Engineer: The target is the TerB family tellurite resistance protein from Alistipes indistinctus: MLKLFTKSTRNQNSEVDQFYSQFSEEQKAAIICNLFVMMAADGNLHGNEKNLLNSICDSFSMPLEDIAVTKLARKGAEYASTILNDMELSQKEWYIMLLYSMIYADGHADEEEIDLLIHLAEQIGVSQEQCAKIIEKSISIMNQFIK

The starting antibody Fv, numbered sequentially along each chain (H: heavy, L: light), is: VH: DVQLQESGPSLVKPSQTLSLTCSVTGDSVTRNAWSWIRKFPGNRLEYMGYVDDEGDTFYNPSLKSRISITRDTSKNQYYLDLNSVTTEDTATYYCANDPGDYWGQGTLVTVSA VL: DIVLTQSPATLSVTPGNSVSLSCRASQSINAYLHWYQQKSHESPRLLIKYAFDLESGIPSRFRGRGRGTRFRLSINSVETEDFGMYFCQQVASDLQTFGGGTKLEIK

In silico complex, binder last:
Amino acid sequence: MLKLFTKSTRNQNSEVDQFYSQFSEEQKAAIICNLFVMMAADGNLHGNEKNLLNSICDSFSMPLEDIAVTKLARKGAEYASTILNDMELSQKEWYIMLLYSMIYADGHADEEEIDLLIHLAEQIGVSQEQCAKIIEKSISIMNQFIK
Amino acid sequence: DVQLQESGPSLVKPSQTLSLTCSVTGDSVTRNAWSWIRKFPGNRLEYMGYVDDEGDTFYNPSLKSRISITRDTSKNQYYLDLNSVTTEDTATYYCANDPGDYWGQGTLVTVSA
Amino acid sequence: DIVLTQSPATLSVTPGNSVSLSCRASQSINAYLHWYQQKSHESPRLLIKYAFDLESGIPSRFRGRGRGTRFRLSINSVETEDFGMYFCQQVASDLQTFGGGTKLEIK
């Protein structure tokens, strides 16, 4: 799961570096901000969730405490999502898969977490139907790593 | 590491302007947001406002146009000016970074005739 | 303004026992809540960031939890150095606000 979203352990692949470099600094901050909102959805800290958040922050070279992230936090997740609406479709799919992976990181995905994911997807122009297909793709990919 | 130190008068008369300085070491005032917070007698904390990395400010509406927060990037300092003070402005004044992991020692300012 | 209500106002505890302090927000602040300890004649000391992230150098007996409008700070096996004031702060808006504090004192 973490290997799908990070370069922290071994990253000599220029395509992965190029993918992360395509996000603007404001987009990186918005992704971190909303990833934190998803992580905090159940009100408890789990080790796998923290590891995923830290790995994304490392990949973006942007800690959670960065002023760009802090400014967006004060404006809220809806405003942060307006920044992400301009992403390419492949970036939006990656982002939704990332948010779903945060939900699944503790091995539990309840309806409130899924509803929040669908809400955030709609805010970036991804319909509930498109979001469901992305979630199905995410589950398929995760099952390949399990097996 | 990062250190913050308040300086300024400990006694101010009513109707005057309270002026405080925060000296920052270990970080640049242009790289973070920097806040003023005060603690009233009775342990009530009030957030006064900030100046951010771009020099933009936010002020607590309860202080309206009485407050000004500025900075001097060459001295690595930022400042609080609070106009038209009353005895109700008597408090310990703190400077702090955002998100609040570094605070100054605090300086007690008494407003008294 | 987002109002933070801390309870109880005073909590008396024998060292070695565990306690839980409450902070309630008047509207959802997600997890944008910090916890501070302040001892007499000292500056506030950041304990926990973003509801549950323990600040470097803070003992693991401190734990934060909660989201939305209800938050708790737990201290397992209170030590004598833990007595003092505890404040919550919301950082979800530009107008940041603090709770009224909980005094933790020896029983």

Analyst: Every structure and binding outcome here comes from computation rather than measurement.

Engineer: My colleague thinks H:D98M binds more poorly than the starting design. Is that true?

Analyst: Yes, predicted binding is far weaker. H:D98, in CDR-H3, forms a salt bridge with target R74. Methionine cannot pair with that charge, which may contribute, but the candidate has no reliable docked structure to inspect. The starting design remains the baseline.

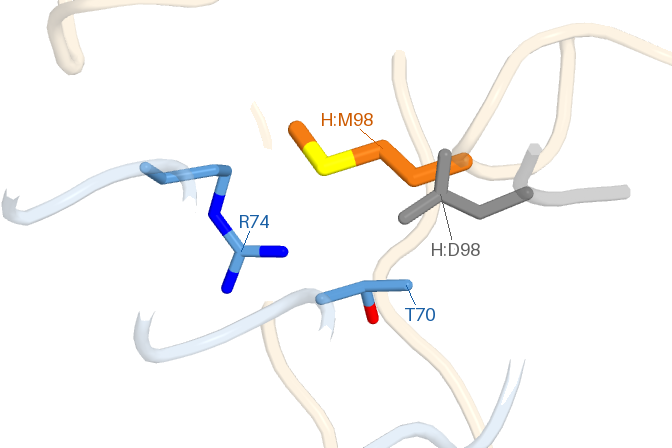
H:D98M near target T70 and R74, with the old side chain gray, the new one orange and target residues blue. Throughout, dashed lines are the polar contacts of just the one model drawn; only those that persist from model to model count as bonds in the text.

Engineer: Does L:A92Y do anything to binding at all?

Analyst: Yes, it greatly weakens predicted binding, so alanine stays. This CDR-L3 residue only grazes target A73 and R74, and with tyrosine no convincing complex emerges. A large ring may simply not fit there.

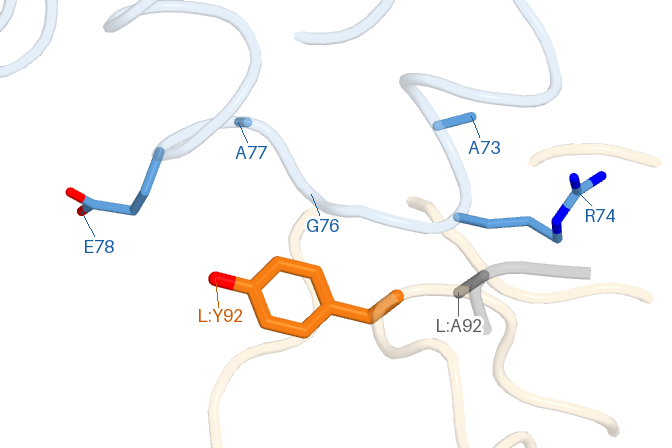
L:A92Y with target A73, R74, G76, A77 and E78.

Engineer: Should L:Y32W be avoided?

Analyst: No, it boosts predicted binding and joins the baseline. The CDR-L1 tyrosine rests against target F36 and A73. Tryptophan keeps both and reaches target L64, so its larger ring probably covers this hydrophobic patch better. Elsewhere, L:N30 gains contact with target V37 and L:Y50 with target E65, while L:R67 loses its salt bridge to target E112.

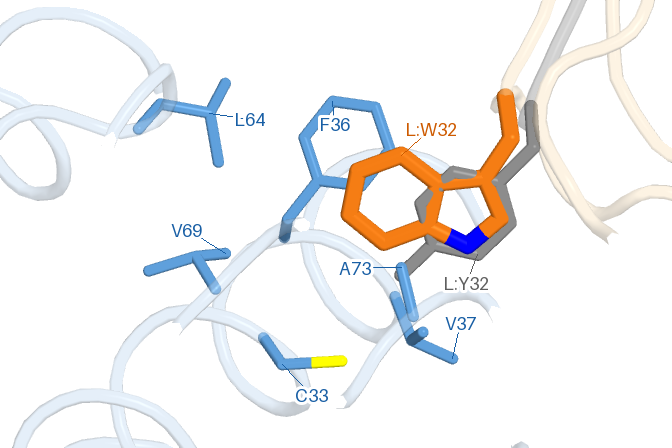
L:Y32W with target C33, F36, V37, L64, V69 and A73.

Engineer: Is my colleague right that L:Q96L binds more poorly than the baseline?

Analyst: No, it is predicted to bind more strongly, and it is carried forward. The CDR-L3 glutamine hardly reaches target R74, whereas leucine packs against it. Arginine has a hydrocarbon stretch below its charged tip, which plausibly suits a nonpolar neighbour. The gain comes despite L:W32 losing contact with target L64.

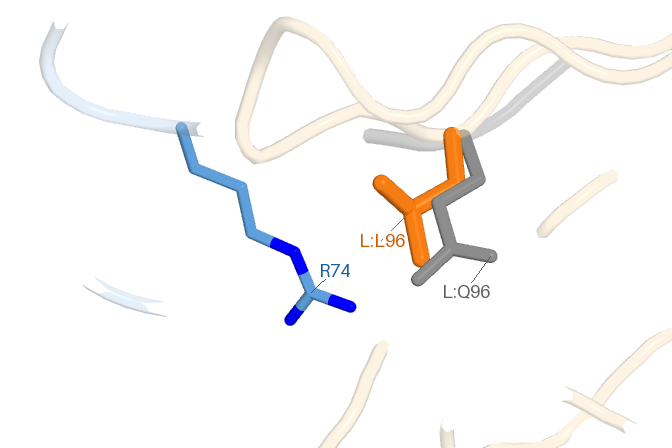
L:Q96L beside target R74.

Engineer: Does L:Y50L affect binding?

Analyst: Yes, modelled binding falls sharply, so tyrosine stays. In CDR-L2 it lies against target F36, L64 and E65, and leucine keeps the hydrophobic partners but loses E65. New contacts from H:Y50 to target R74 and from L:F52 to target G43 and N44 do not compensate. The reach of the tyrosine ring seems to matter.

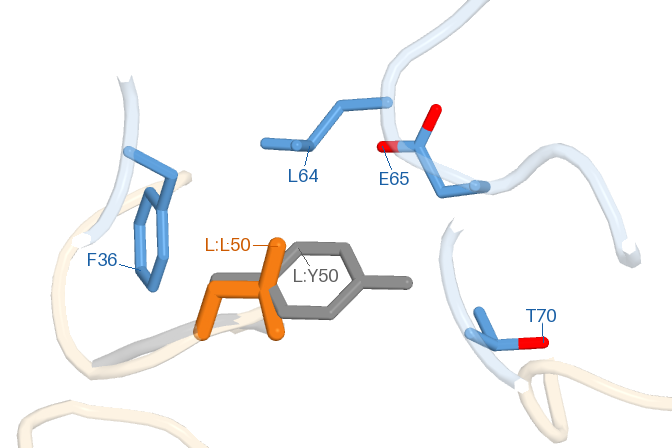
L:Y50L with target F36, L64, E65 and T70.

Engineer: Should I avoid H:D98N?

Analyst: Yes, predicted binding drops, and aspartate is retained. Asparagine is similar in size but neutral. It gives up the salt bridge to target R74, instead hydrogen bonding to the backbone of target E65 and touching T70, while H:P99 also meets E65. In this candidate the exchange apparently does not pay.

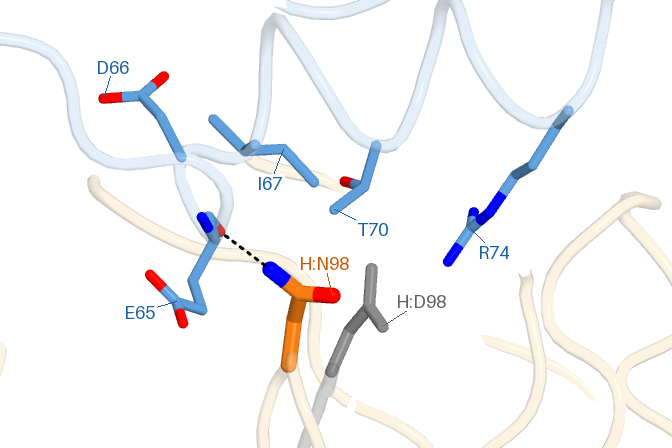
H:D98N with target E65, D66, I67, T70 and R74.

Engineer: My colleague expects H:D53T, H:D98E and L:L96Q together to bind more poorly. What is your opinion?

Analyst: The prediction agrees: binding is far weaker, and none is kept. In the baseline, H:D53 of CDR-H2 touches target I67 and pairs with K71, while H:D98 and L:L96 engage target R74. The candidate cannot be placed on the target with confidence. It removes a charge, lengthens an acidic side chain and undoes a helpful replacement, so the blame cannot be apportioned.

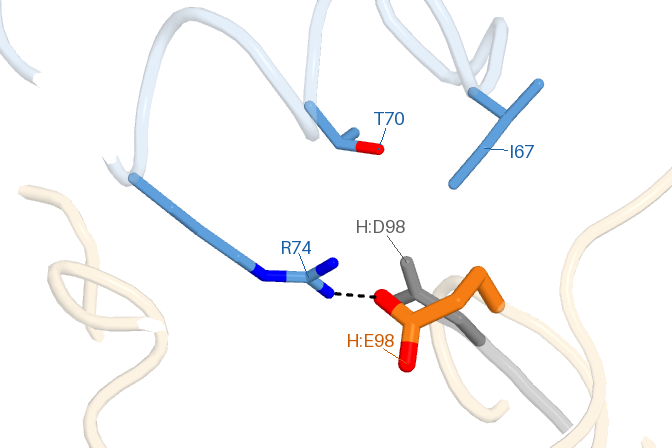
H:D98E with target I67, T70 and R74.

Engineer: Does L:W32F make any difference?

Analyst: Yes, computed binding is much weaker, so tryptophan stays. In the current baseline it contacts target C33, F36 and A73. Phenylalanine trades C33 for V37, and L:Y50 loses target E65, although L:F52 gains target A40 and L:R67 regains its bridge to target E112. As tyrosine also trails tryptophan, the patch seems to prefer the larger fused ring.

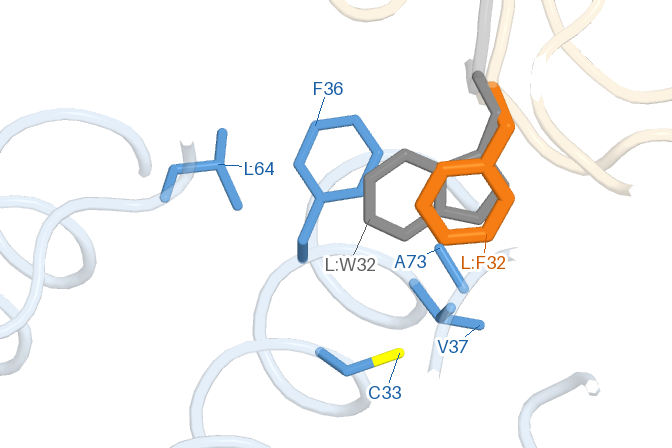
L:W32F with target C33, F36, V37, L64 and A73.

Engineer: Is H:D98W a replacement to avoid?

Analyst: Yes, predicted binding drops steeply, and the baseline stands. The aspartate that pairs with target R74 is gone, and no trustworthy binding arrangement appears. Tryptophan may be too bulky and nonpolar for this site.

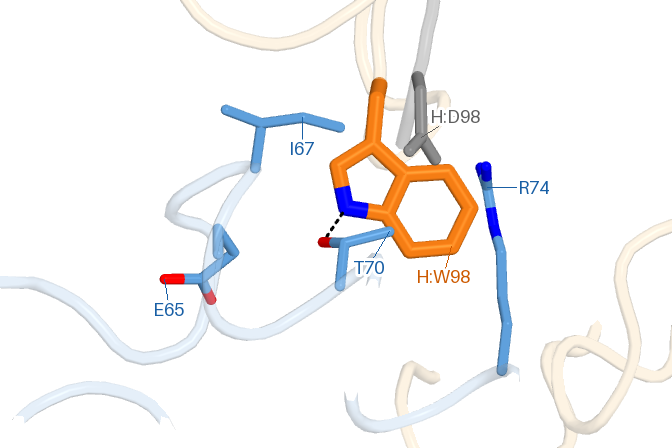
H:D98W with target E65, I67, T70 and R74.

Engineer: Is it true, as my colleague thinks, that combining H:Y50W, H:E54Q and L:A92W weakens binding?

Analyst: Yes, by a large predicted margin, so all are discarded. In the baseline's CDR-H2, H:Y50 skims target R74 and H:E54 forms a salt bridge with target K71, while L:A92 sits at the edge of target A73 and R74. The candidate's placement is too uncertain to give new contacts. Crowding or the lost charge could be responsible, but neither is isolated.

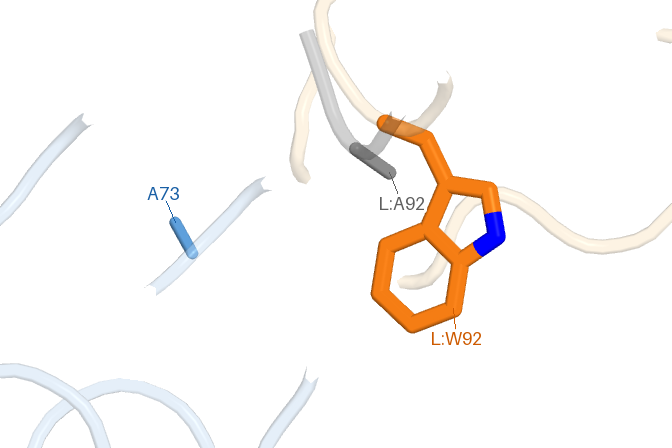
L:A92W beside target A73.

Engineer: Does H:A33P do anything to binding?

Analyst: Yes, it is predicted to weaken it, so alanine stays. This CDR-H1 alanine scarcely meets target I67. Proline packs against that residue, and L:W32 regains target L64. These added contacts do not explain the decline.

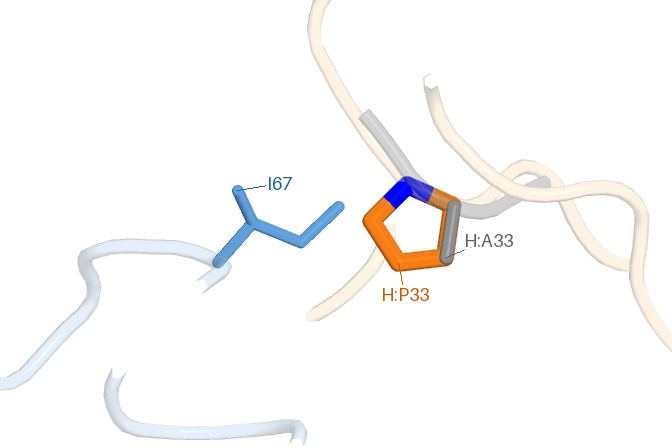
H:A33P beside target I67.

Engineer: Should L:N30M be avoided?

Analyst: Yes, expected binding drops a long way, and it is not adopted. The CDR-L1 asparagine leans on target V37, but methionine finds no stable partner, and L:Y50 loses target E65. A long nonpolar side chain may be hard to accommodate here.

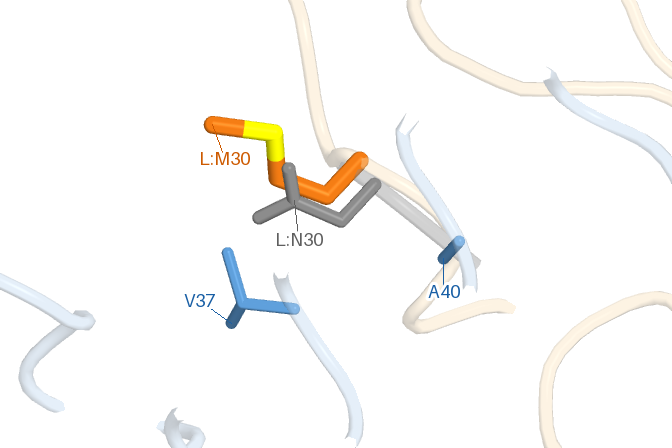
L:N30M with target V37 and A40.

Engineer: My colleague suspects that H:S35N, H:P99N and L:A92N together bind more poorly than the baseline. Do they?

Analyst: No, this candidate is predicted to bind more strongly and becomes the baseline. In CDR-H3, H:P99 only brushes target E65, whereas asparagine packs against it and hydrogen bonds to its backbone. L:N92 turns alanine's glancing contact into a hydrogen bond to the backbone of target A73. Neither H:S35 nor H:N35, in CDR-H1, holds a target contact. Meanwhile H:Y50 gains packing with target R74, and H:D52 loses packing with target K71. The backbone bonds are a plausible cause, but no single replacement can take the credit.

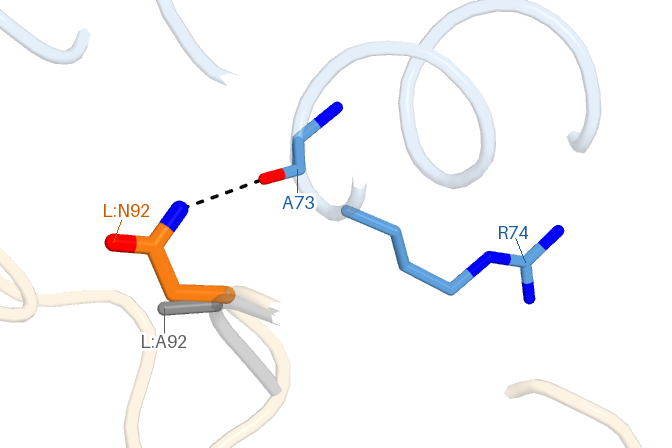
L:A92N with target A73 and R74.

Engineer: Does L:Y50M change binding at all?

Analyst: Yes, it weakens modelled binding, so tyrosine stays. Like leucine, methionine retains target F36 and L64 but loses E65. The acidic L:D53 also ends up near that glutamate, where the like charges may repel. Hydrophobicity alone appears insufficient at this position.

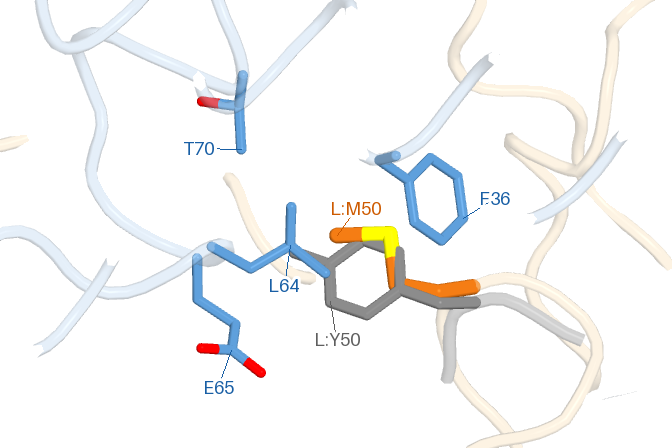
L:Y50M with target F36, L64, E65 and T70.

Engineer: Should I steer clear of L:N30S?

Analyst: No, it improves predicted binding and enters the baseline. Serine gives up asparagine's packing against target V37 and only lightly touches F36, V37 and A40, while L:F52 gains contact with target M39. Given the methionine result, a small residue here may let the nearby loops settle better.

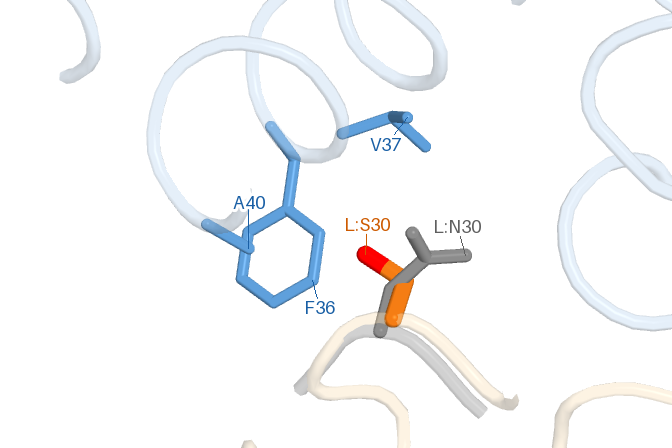
L:N30S with target F36, V37 and A40.

Engineer: My colleague believes L:F52Y binds more poorly. Would you agree?

Analyst: No, predicted binding is comparable, and the baseline keeps phenylalanine. This CDR-L2 ring contacts target M39 and L45, while tyrosine retains only L45. The added hydroxyl seems tolerated without offering an advantage.

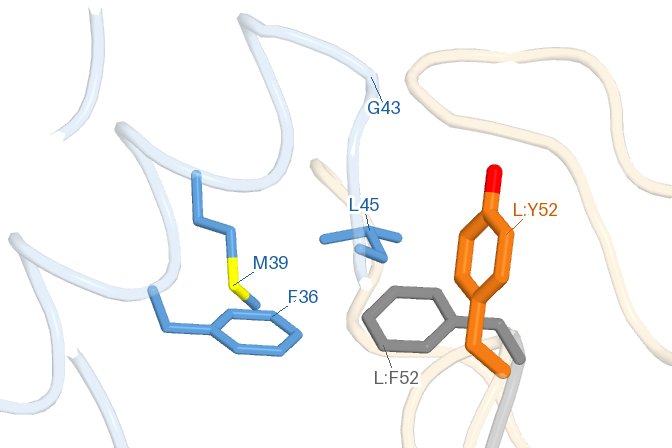
L:F52Y with target F36, M39, G43 and L45.

Engineer: Does H:D98H do anything to binding?

Analyst: Not really, it is predicted to be about neutral, so aspartate stays. In this baseline, H:D98 hydrogen bonds to target T70 and pairs with R74. Histidine instead bonds to the backbone of target E65 and packs against I67 and T70. H:D52 regains packing with target K71, and L:F52 loses target M39. The salt bridge therefore looks replaceable here. Histidine's extra packing may explain why it fares better than asparagine, though their baselines differ.

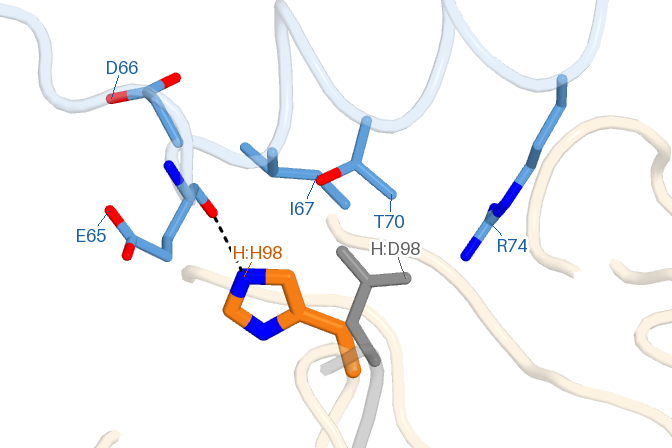
H:D98H with target E65, D66, I67, T70 and R74.

Engineer: Which design is best overall?

Analyst: The one carrying H:S35N, H:P99N, L:N30S, L:Y32W, L:A92N and L:Q96L. It is predicted to bind far better than the start, with a confidently modelled interface. Its sequence is: VH: DVQLQESGPSLVKPSQTLSLTCSVTGDSVTRNAWNWIRKFPGNRLEYMGYVDDEGDTFYNPSLKSRISITRDTSKNQYYLDLNSVTTEDTATYYCANDNGDYWGQGTLVTVSA VL: DIVLTQSPATLSVTPGNSVSLSCRASQSISAWLHWYQQKSHESPRLLIKYAFDLESGIPSRFRGRGRGTRFRLSINSVETEDFGMYFCQQVNSDLLTFGGGTKLEIK

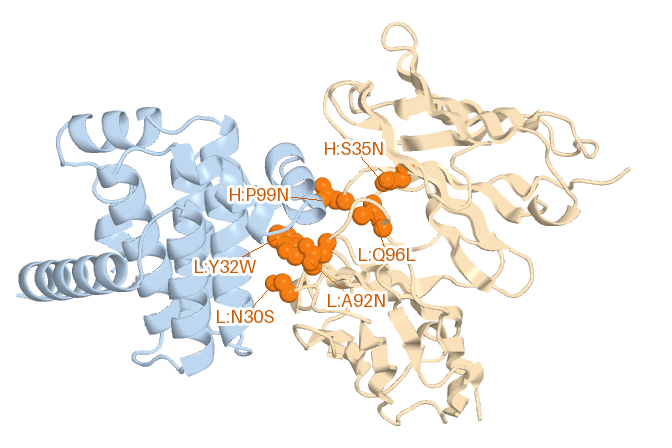
The whole final complex, with the target pale blue, the binder pale orange and side chains that differ from the start as orange spheres.

Engineer: What does this target want from a binder?

Analyst: The predictions favor aromatic cover around target F36 and L64, from L:W32, which also meets target C33 and A73, and L:Y50, which extends to target E65. Beside target L45, either L:F52 or L:Y52 serves. Small L:S30 is preferred near target V37, and nonpolar L:L96 against target R74.

The favored design surrounds this packing with complementary charges. H:D52, H:D53 and H:E54 pair with target K71, L:K49 with target E65, L:D53 with target K50 and L:D94 with target K75, while L:R67 lies along target A41 to G43. None of these is tested alone. H:N99 and L:N92 hydrogen bond to the target backbone, though their benefit is seen only together with H:N35. H:D98 pairs with target R74, and histidine is a comparable alternative in the final design.

The predictions argue against methionine, tryptophan or asparagine in place of H:D98, smaller rings in place of L:W32, and leucine or methionine in place of L:Y50. They also disfavor methionine for L:S30, proline for H:A33 and a bulky ring where L:N92 sits.